Substitutions in a nanobody modelled against endoribonuclease L-PSP

The target is endoribonuclease L-PSP from the Terrabacteria group: MVAELKSVGPYSLYRWAGDLLFISGQLPINPHTGLLEEGFKDQCARSLSNIQTILEGEGLTLNDIVKLTVLVDDLEDFNEVNEVFEEVFDQPYPSRSTFEAARLPKDALIEIEAIAIKS

The starting nanobody, numbered sequentially along its chain, is: EVQLAESGGGLVEPGGSLRLSCAASGRISSIVESGWGRQAPGKQRELVATIFFFGLSTYVDSVKGRFTISRDNAKNTVYLQMNSLKPEDTAVYYCNADVVDSDGTIYLSWGQGTQVTVSS

Computed backbone of the complex, before any changes:
């Protein structure tokens, strides 16, 4: 079976600007099922995995991320974001903004966008 | 170009345990995540457990707390430890892997499957 991460509208999945890679916000959609993961922690992990897939396709890793923007449907999940990110990232951590959105596409619990740098 | 070989299935009584193994070969450096699915008679295949490259794991609700996925990178092998097995866990279990091609396409590779039967 073949799957791809694709944009679903008039935006790029990612764009290079010099050495910076701007990655569009990733919903926690499992590319095998086309469905959101169940539960906040699994959605957070899936959004990061989708970002990782994009990075790997460009020869980069999660360690190349310099900025994350994390949109959540409920800031009560703020500490769970921290717990997942501590498991996933090595120090130094990416810089980060985290805030609550009124509603995310497909009623997702989280969406994560990233900026990475080519060393 | 990734080949997956499962082993460890069998017949077990309710409450018992089994450990499934999945050995990967071929273009294994292209694997970005691994997992297990299962297909019970008359049902469609469902994903059961996933281990991401960065080490976190996810599970379908029906197996949380009973199944544990793990990975041995030195042996290129992924394991599924199944505890407290129930008759509803009876299925063919398939190992899978996501492979990212050089053009960024994601391929989901599946193994041949190993039968797990839970009955008294």
């Amino acid at each position: 079976m073949v799957a791809e991460l694709k944009s679903v509208g008039p935006y790029s999945l990612y764009r290079w600007a010099g050495d910076l890679l701007f990655i569009s916000g990733q919903l926690p959609i499992n590319p095998h099922t086309g469905l959101l993961e169940e539960g906040f922690k699994d959605q957070c992990a899936r959004s990061l995995s989708n970002i990782q897939t994009i990075l790997e396709g460009e020869g980069l890793t999660l360690n190349d991320i310099v900025k994350l923007t994390v949109l959540v449907d409920d800031l009560e999940d703020f500490n769970e974001v921290n717990e997942v990110f501590e498991e996933v990232f090595d120090q130094p951590y990416p810089s980060r903004s985290t805030f609550e959105a009124a509603r995310l596409p497909k009623d997702a619990l989280i969406e994560i966008e990233a900026i990475a740098i080519k060393s | 170009e990734v080949q997956l070989a499962e082993s460890g299935g069998g017949l077990v009584e309710p409450g018992g345990s089994l450990r499934l193994s999945c050995a990967a070969s071929g273009r294994i450096s292209s694997i970005v995540e691994s997992g297990w699915g299962r297909q019970a008679p008359g049902k469609q295949r469902e994903l059961v457990a996933t281990i991401f490259f960065f080490g976190l794991s996810t599970y379908v609700d029906s197996v949380k707390g009973r199944f544990t996925i793990s990975r041995d990178n030195a042996k290129n092998t992924v394991y599924l430890q199944m505890n407290s097995l129930k008759p509803e866990d009876t299925a063919v279990y398939y190992c899978n892997a996501d492979v990212v091609d050089s053009d960024g396409t994601i391929y989901l590779s599946w193994g041949q499957g190993t039968q797990v039967t839970v009955s008294s």

Nothing here was tested at the bench; all structures and all effects on binding are a model's predictions.

The first design is E33K+L108R. In the starting binder, Glu33 of CDR1 forms a salt bridge with target Arg46 and a hydrogen bond to Ser49, while Leu108 of CDR3 rests against target Met1 and His32 and shares a backbone hydrogen bond with Met1. The pair is predicted to be strongly deleterious. No reliable complex emerges. Lysine would face Arg46 with a like charge and arginine would replace a hydrophobic contact, but the two effects cannot be separated.

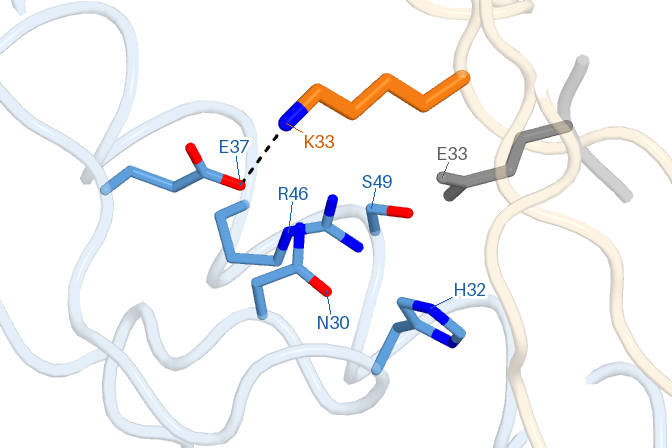
E33K, with the old side chain in gray, the new one in orange, and target residues including Arg46 and Ser49 in blue. Throughout, dashed lines are the polar contacts of just the one model drawn; the text goes by what most predictions agree on, which may be fewer bonds.

The next design is L56I+D98A. Leu56 of CDR2 lies against target Ala45, Val84 and Glu87, and Asp98 of CDR3 hydrogen-bonds to His32 in a target loop. The predicted effect is neutral, so the starting sequence stands. Ile56 keeps the same neighbours, whereas Ala98 only grazes His32. Binder Glu33 trades its hydrogen bond to Ser49 for one to His32, which may compensate.

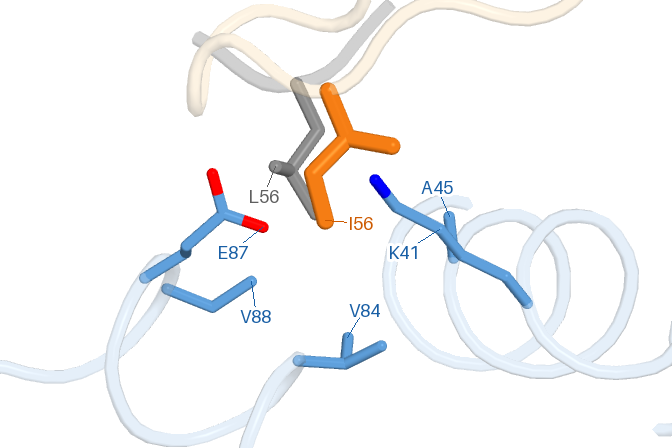
L56I beside target Ala45, Val84 and Glu87.

F53W enlarges a CDR2 residue that leans on Gln52 in a target helix. This substitution is predicted to be deleterious. The binder can no longer be placed with confidence, perhaps because the larger ring does not fit beside the helix.

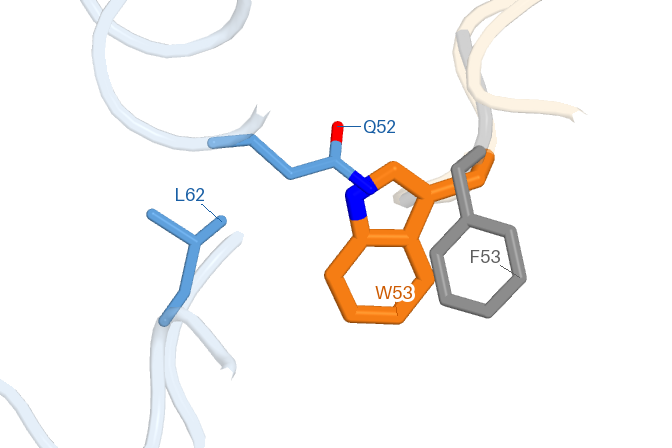
F53W with target Gln52 and Leu62.

F52G+F53L changes the same residue together with binder Phe52, which covers target Ala45, Arg46 and Ser49. A strongly deleterious effect is predicted. The binding geometry becomes uncertain. Removing the Phe52 ring plausibly strips much of the packing from this helix, although Leu53 may contribute.

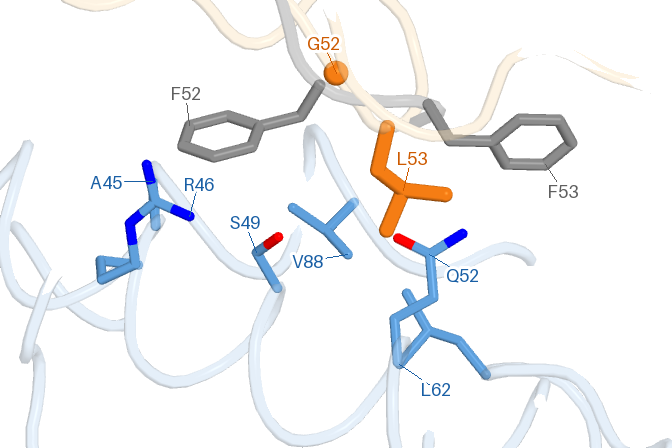
F52G+F53L laid onto the earlier design's pose, with target Ala45, Arg46, Ser49 and Gln52.

E33R alters only the binder glutamate that pairs with target Arg46. It is predicted to be deleterious, and the model finds no dependable pose. Both positive residues tried here accompany a loss, suggesting that Arg46 needs an acidic partner.

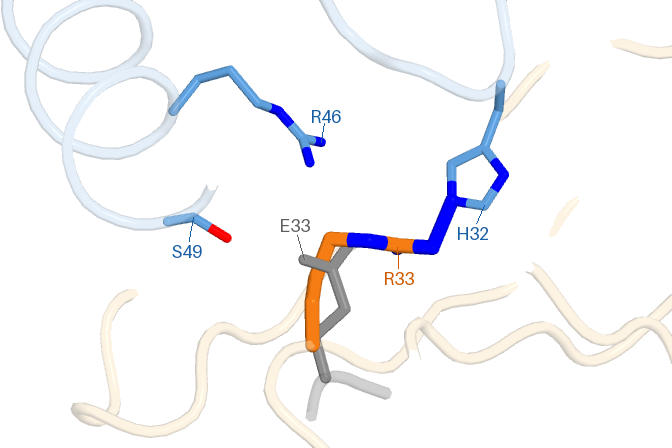
E33R near target His32, Arg46 and Ser49.

F52H+Y59L replaces the CDR2 ring over target Ala45, Arg46 and Ser49, along with Tyr59, which just reaches target Asp42. The prediction for the pair is deleterious. Placement is again unreliable. The smaller, more polar histidine probably covers the helix less well than phenylalanine, though a role for Leu59 cannot be excluded.

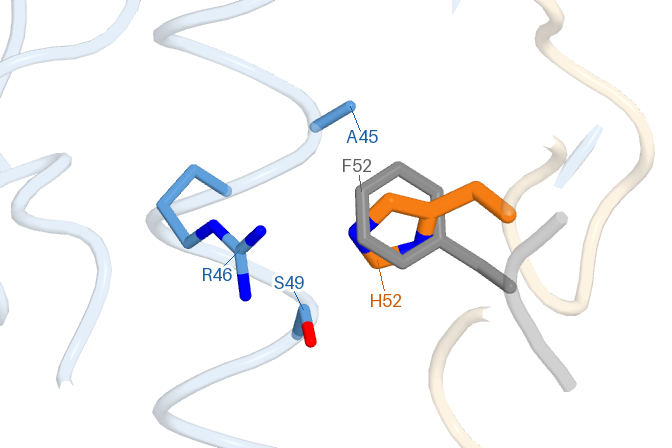
F52H opposite target Ala45, Arg46 and Ser49.

T58I changes a CDR2 threonine that sits against target Asp42. The substitution is predicted to be strongly beneficial, making this the best design so far. Ile58 keeps Asp42 and also reaches target Glu37. Elsewhere, binder Ser30 gains a hydrogen bond to target Glu56, and Glu33 loses its bond to Ser49. Isoleucine retains threonine's branched shape while adding nonpolar surface, which likely fits against the carbon portions of the acidic side chains.

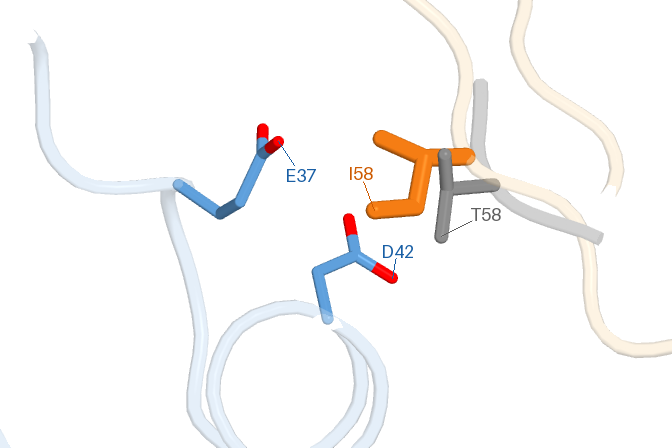
T58I with target Glu37 and Asp42.

On this background, G104N adds a side chain at a CDR3 position that only brushes target Gly57. It is predicted to be beneficial and is carried forward. Asn104 now lies against Gly57, probably filling space left open where two glycines met.

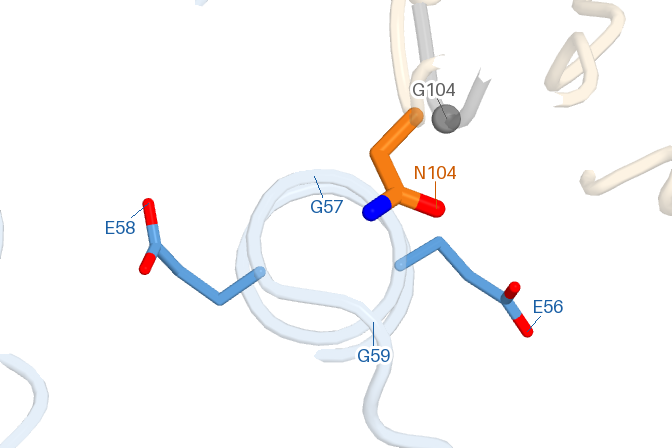
G104N alongside target residues Glu56 to Gly59.

F53G+L56I follows in CDR2, where Phe53 contacts target Gln52 and Leu56 now contacts Glu87. Together the substitutions are predicted to be beneficial, and both join T58I and G104N in the best design so far. Gly53 makes no lasting contact, while Ile56 touches both Ala45 and Glu87. Glycine may relieve crowding or let the loop settle, consistent with the loss seen for tryptophan, but neither substitution is tested alone.

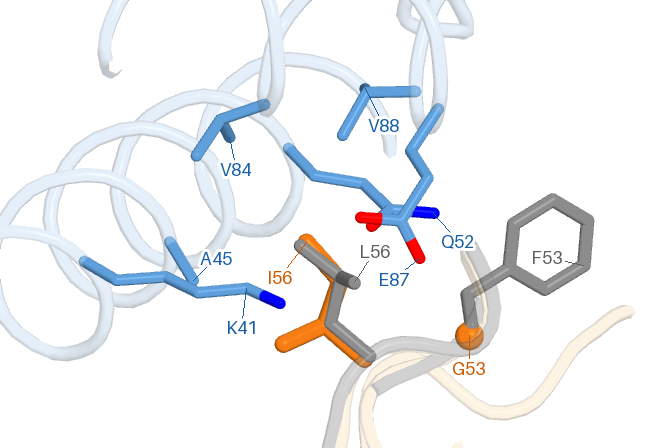
F53G+L56I with target Ala45, Gln52, Val84, Glu87 and Val88.

I106L moves the branch point of a CDR3 side chain that spans target Thr53, Glu56 and Gly57. The model predicts a deleterious effect. Leu106 keeps Thr53 and forms a backbone hydrogen bond with target Ala3, but leaves Glu56 and Gly57. New contacts from binder Asn96 to target His32 and from Thr105 to Val2 do not make up the difference. Leucine's shape may suit this end of the helix less well.

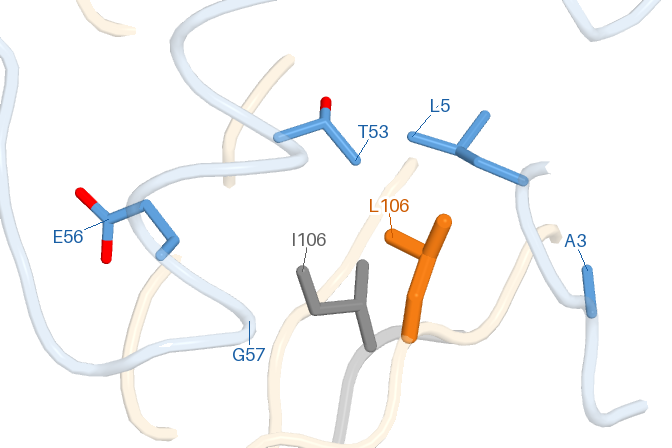
I106L among target Ala3, Thr53, Glu56 and Gly57.

S57T+T105E involves binder Ser57 in CDR2, which skims target Asp42, and Thr105 in CDR3, which has no persistent contact. This design is predicted to be neutral and is not retained. Thr57 remains marginal and Glu105 stays free of the target, so the interface hardly changes.

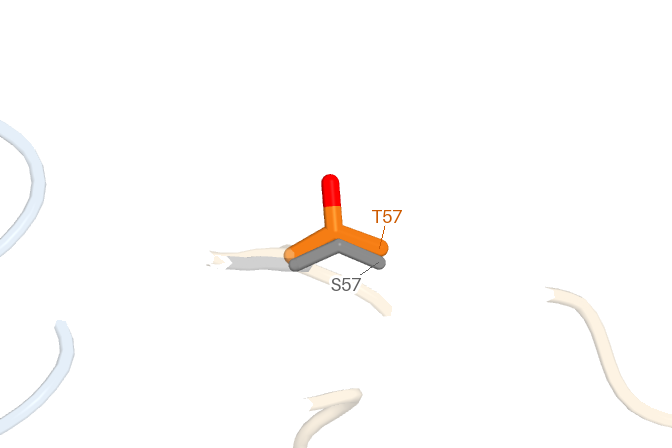
S57T, with no target residue near enough to be drawn.

S57D puts a negative charge on the same binder position at the edge of target Asp42. The predicted outcome is deleterious. Asp57 has no stable contact, and binder Ile106 loses target Glu56, although Asn96 gains His32 and Leu108 gains Pro31. Repulsion from Asp42 may shift the binder, which would explain why uncharged threonine appears tolerated.

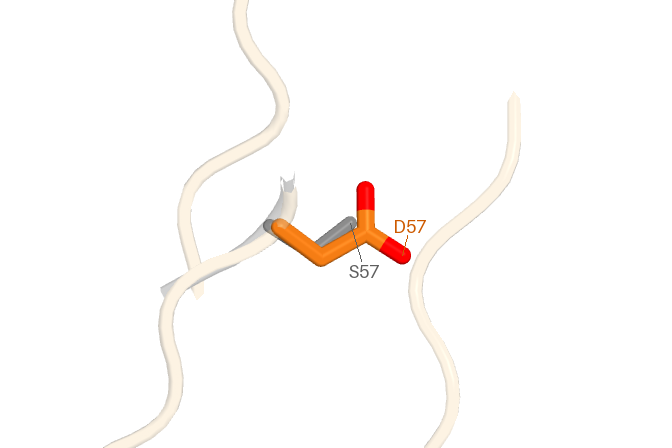
S57D, shown without target residues because none lies close enough.

F54V+I56R alters two hydrophobic CDR2 residues. Phe54 nestles among target Ala45, Leu48, Ser49, Leu62 and Val88, and Ile56 contacts Ala45 and Glu87. The combination is predicted to be strongly deleterious. Val54 reaches only Val88, while Arg56 forms a salt bridge with target Asp42 but also lies against the like-charged Lys41. Vacating the largely hydrophobic pocket is a likely cause, though the arginine may share responsibility.

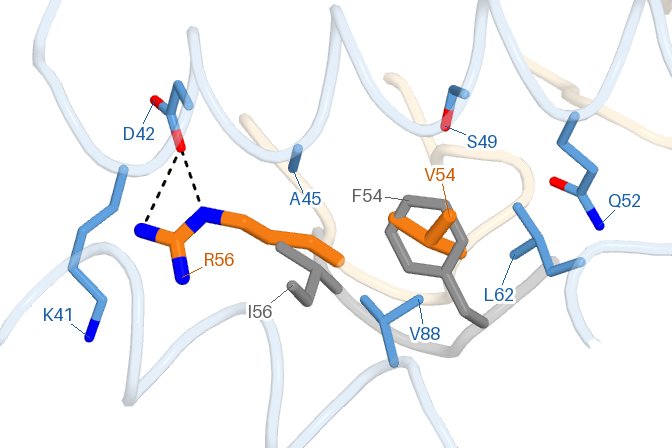
F54V+I56R with target Lys41, Asp42, Ala45, Leu62 and Val88.

In CDR3, N96Q+I106V changes Asn96, at the fringe of target His32, and Ile106, which rests on Thr53, Glu56 and Gly57. The net effect is predicted to be neutral, and neither is kept. Gln96 hydrogen-bonds to His32. Val106 retains Thr53 and makes a backbone hydrogen bond with Ala3, much as leucine did, so contacts at this position do not explain the different outcomes. Either valine's isoleucine-like branching helps or Gln96 offsets a loss.

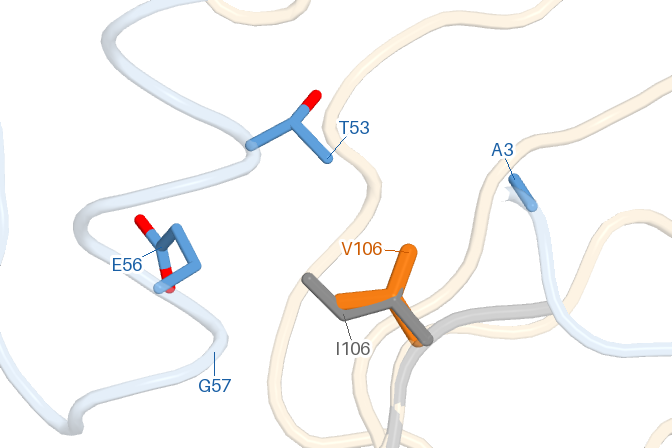
I106V with target Ala3, Thr53, Glu56 and Gly57.

T105E is next tried alone, at the CDR3 position that lacks a steady partner on the target. It is predicted to be neutral. Glu105 also finds no partner, so its charge probably faces solvent.

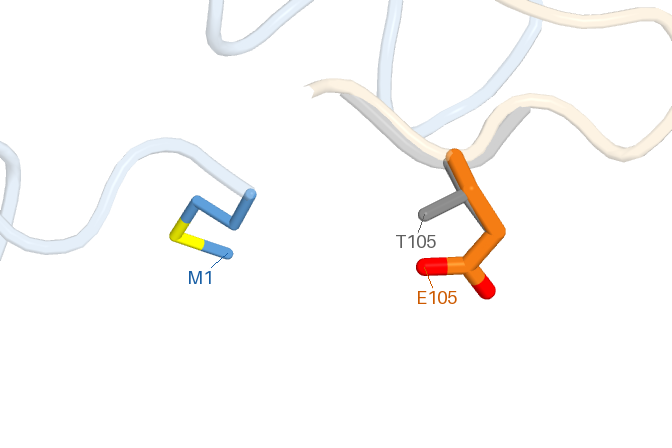
T105E and target Met1.

V32H replaces a small CDR1 side chain that touches target Gln52. The substitution is predicted to be strongly deleterious. The new histidine hydrogen-bonds to target Ser49, Thr53 and Glu56 and still touches Gln52. However, binder Ser30 loses its bond to Glu56, framework Leu47 loses target Thr33, and Ile106 loses Gly57. The ring appears to make its own contacts at the expense of the wider fit.

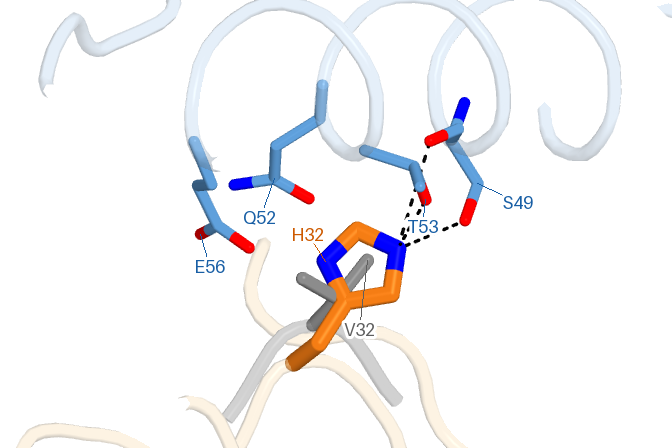
V32H against target Ser49, Gln52, Thr53 and Glu56.

N96W introduces a large ring where the binder's asparagine only just meets target His32. A neutral effect is predicted, leaving the best design so far unchanged. Trp96 lies against His32, and binder Val32 picks up target Thr53 and Glu56. These contacts bring no evident gain, suggesting that position 96 is permissive.

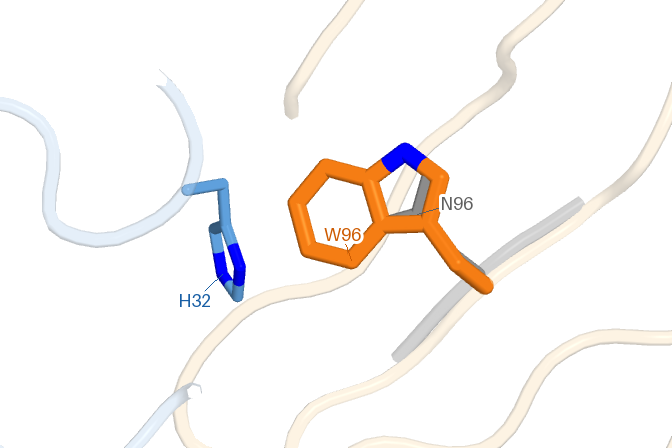
N96W next to target His32.

V32Y returns to the CDR1 valine beside target Gln52. This design is predicted to be strongly deleterious. Tyr32 contacts Glu56 instead of Gln52, and the hydrogen bond from binder Ser30 to Glu56 disappears, as it did with histidine. Both rings probably take up more room than the helix allows.

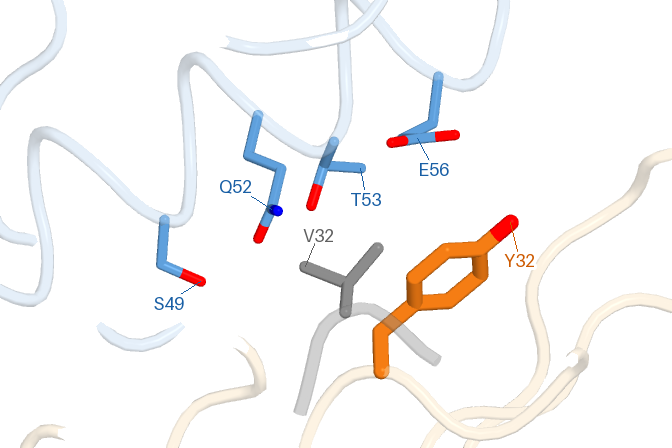
V32Y facing target Ser49, Gln52, Thr53 and Glu56.

The best design overall carries F53G+L56I+T58I+G104N. It has a confidently modelled interface and is predicted to be a large improvement on the start. Its sequence is: EVQLAESGGGLVEPGGSLRLSCAASGRISSIVESGWGRQAPGKQRELVATIFGFGISIYVDSVKGRFTISRDNAKNTVYLQMNSLKPEDTAVYYCNADVVDSDNTIYLSWGQGTQVTVSS

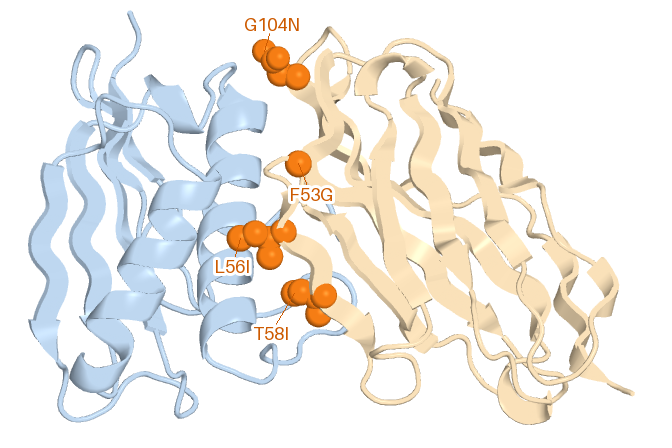
The final complex, with the target in pale blue, the binder in pale orange, and side chains that differ from the start as orange spheres.

The predictions favor a binder that covers the target's helical surface from Asp42 to Gly57 with closely fitting, mostly nonpolar side chains. CDR2 supplies the core: Phe52 over target Ala45, Arg46 and Ser49, and Phe54 in the pocket lined by Leu48, Leu62 and Val88, although both were replaced only in paired substitutions. Isoleucine at binder position 58, against Glu37 and Asp42, gives the clearest single gain, and glycine at 53 with isoleucine at 56 is also favored. CDR1 should offer an acidic residue at 33 for target Arg46 and a small one at 32, leaving Ser30 able to bond to Glu56. In CDR3, asparagine at 104 and isoleucine at 106 suit the end of the helix, while positions 96 and 105 tolerate the changes tried.

The predictions disfavor a positive charge at binder position 33, a negative charge at 57, rings at 32, tryptophan at 53, leucine at 106, and probably smaller side chains at 52 and 54. Added hydrogen bonds or salt bridges do not ensure better predicted binding when the surrounding packing is disturbed.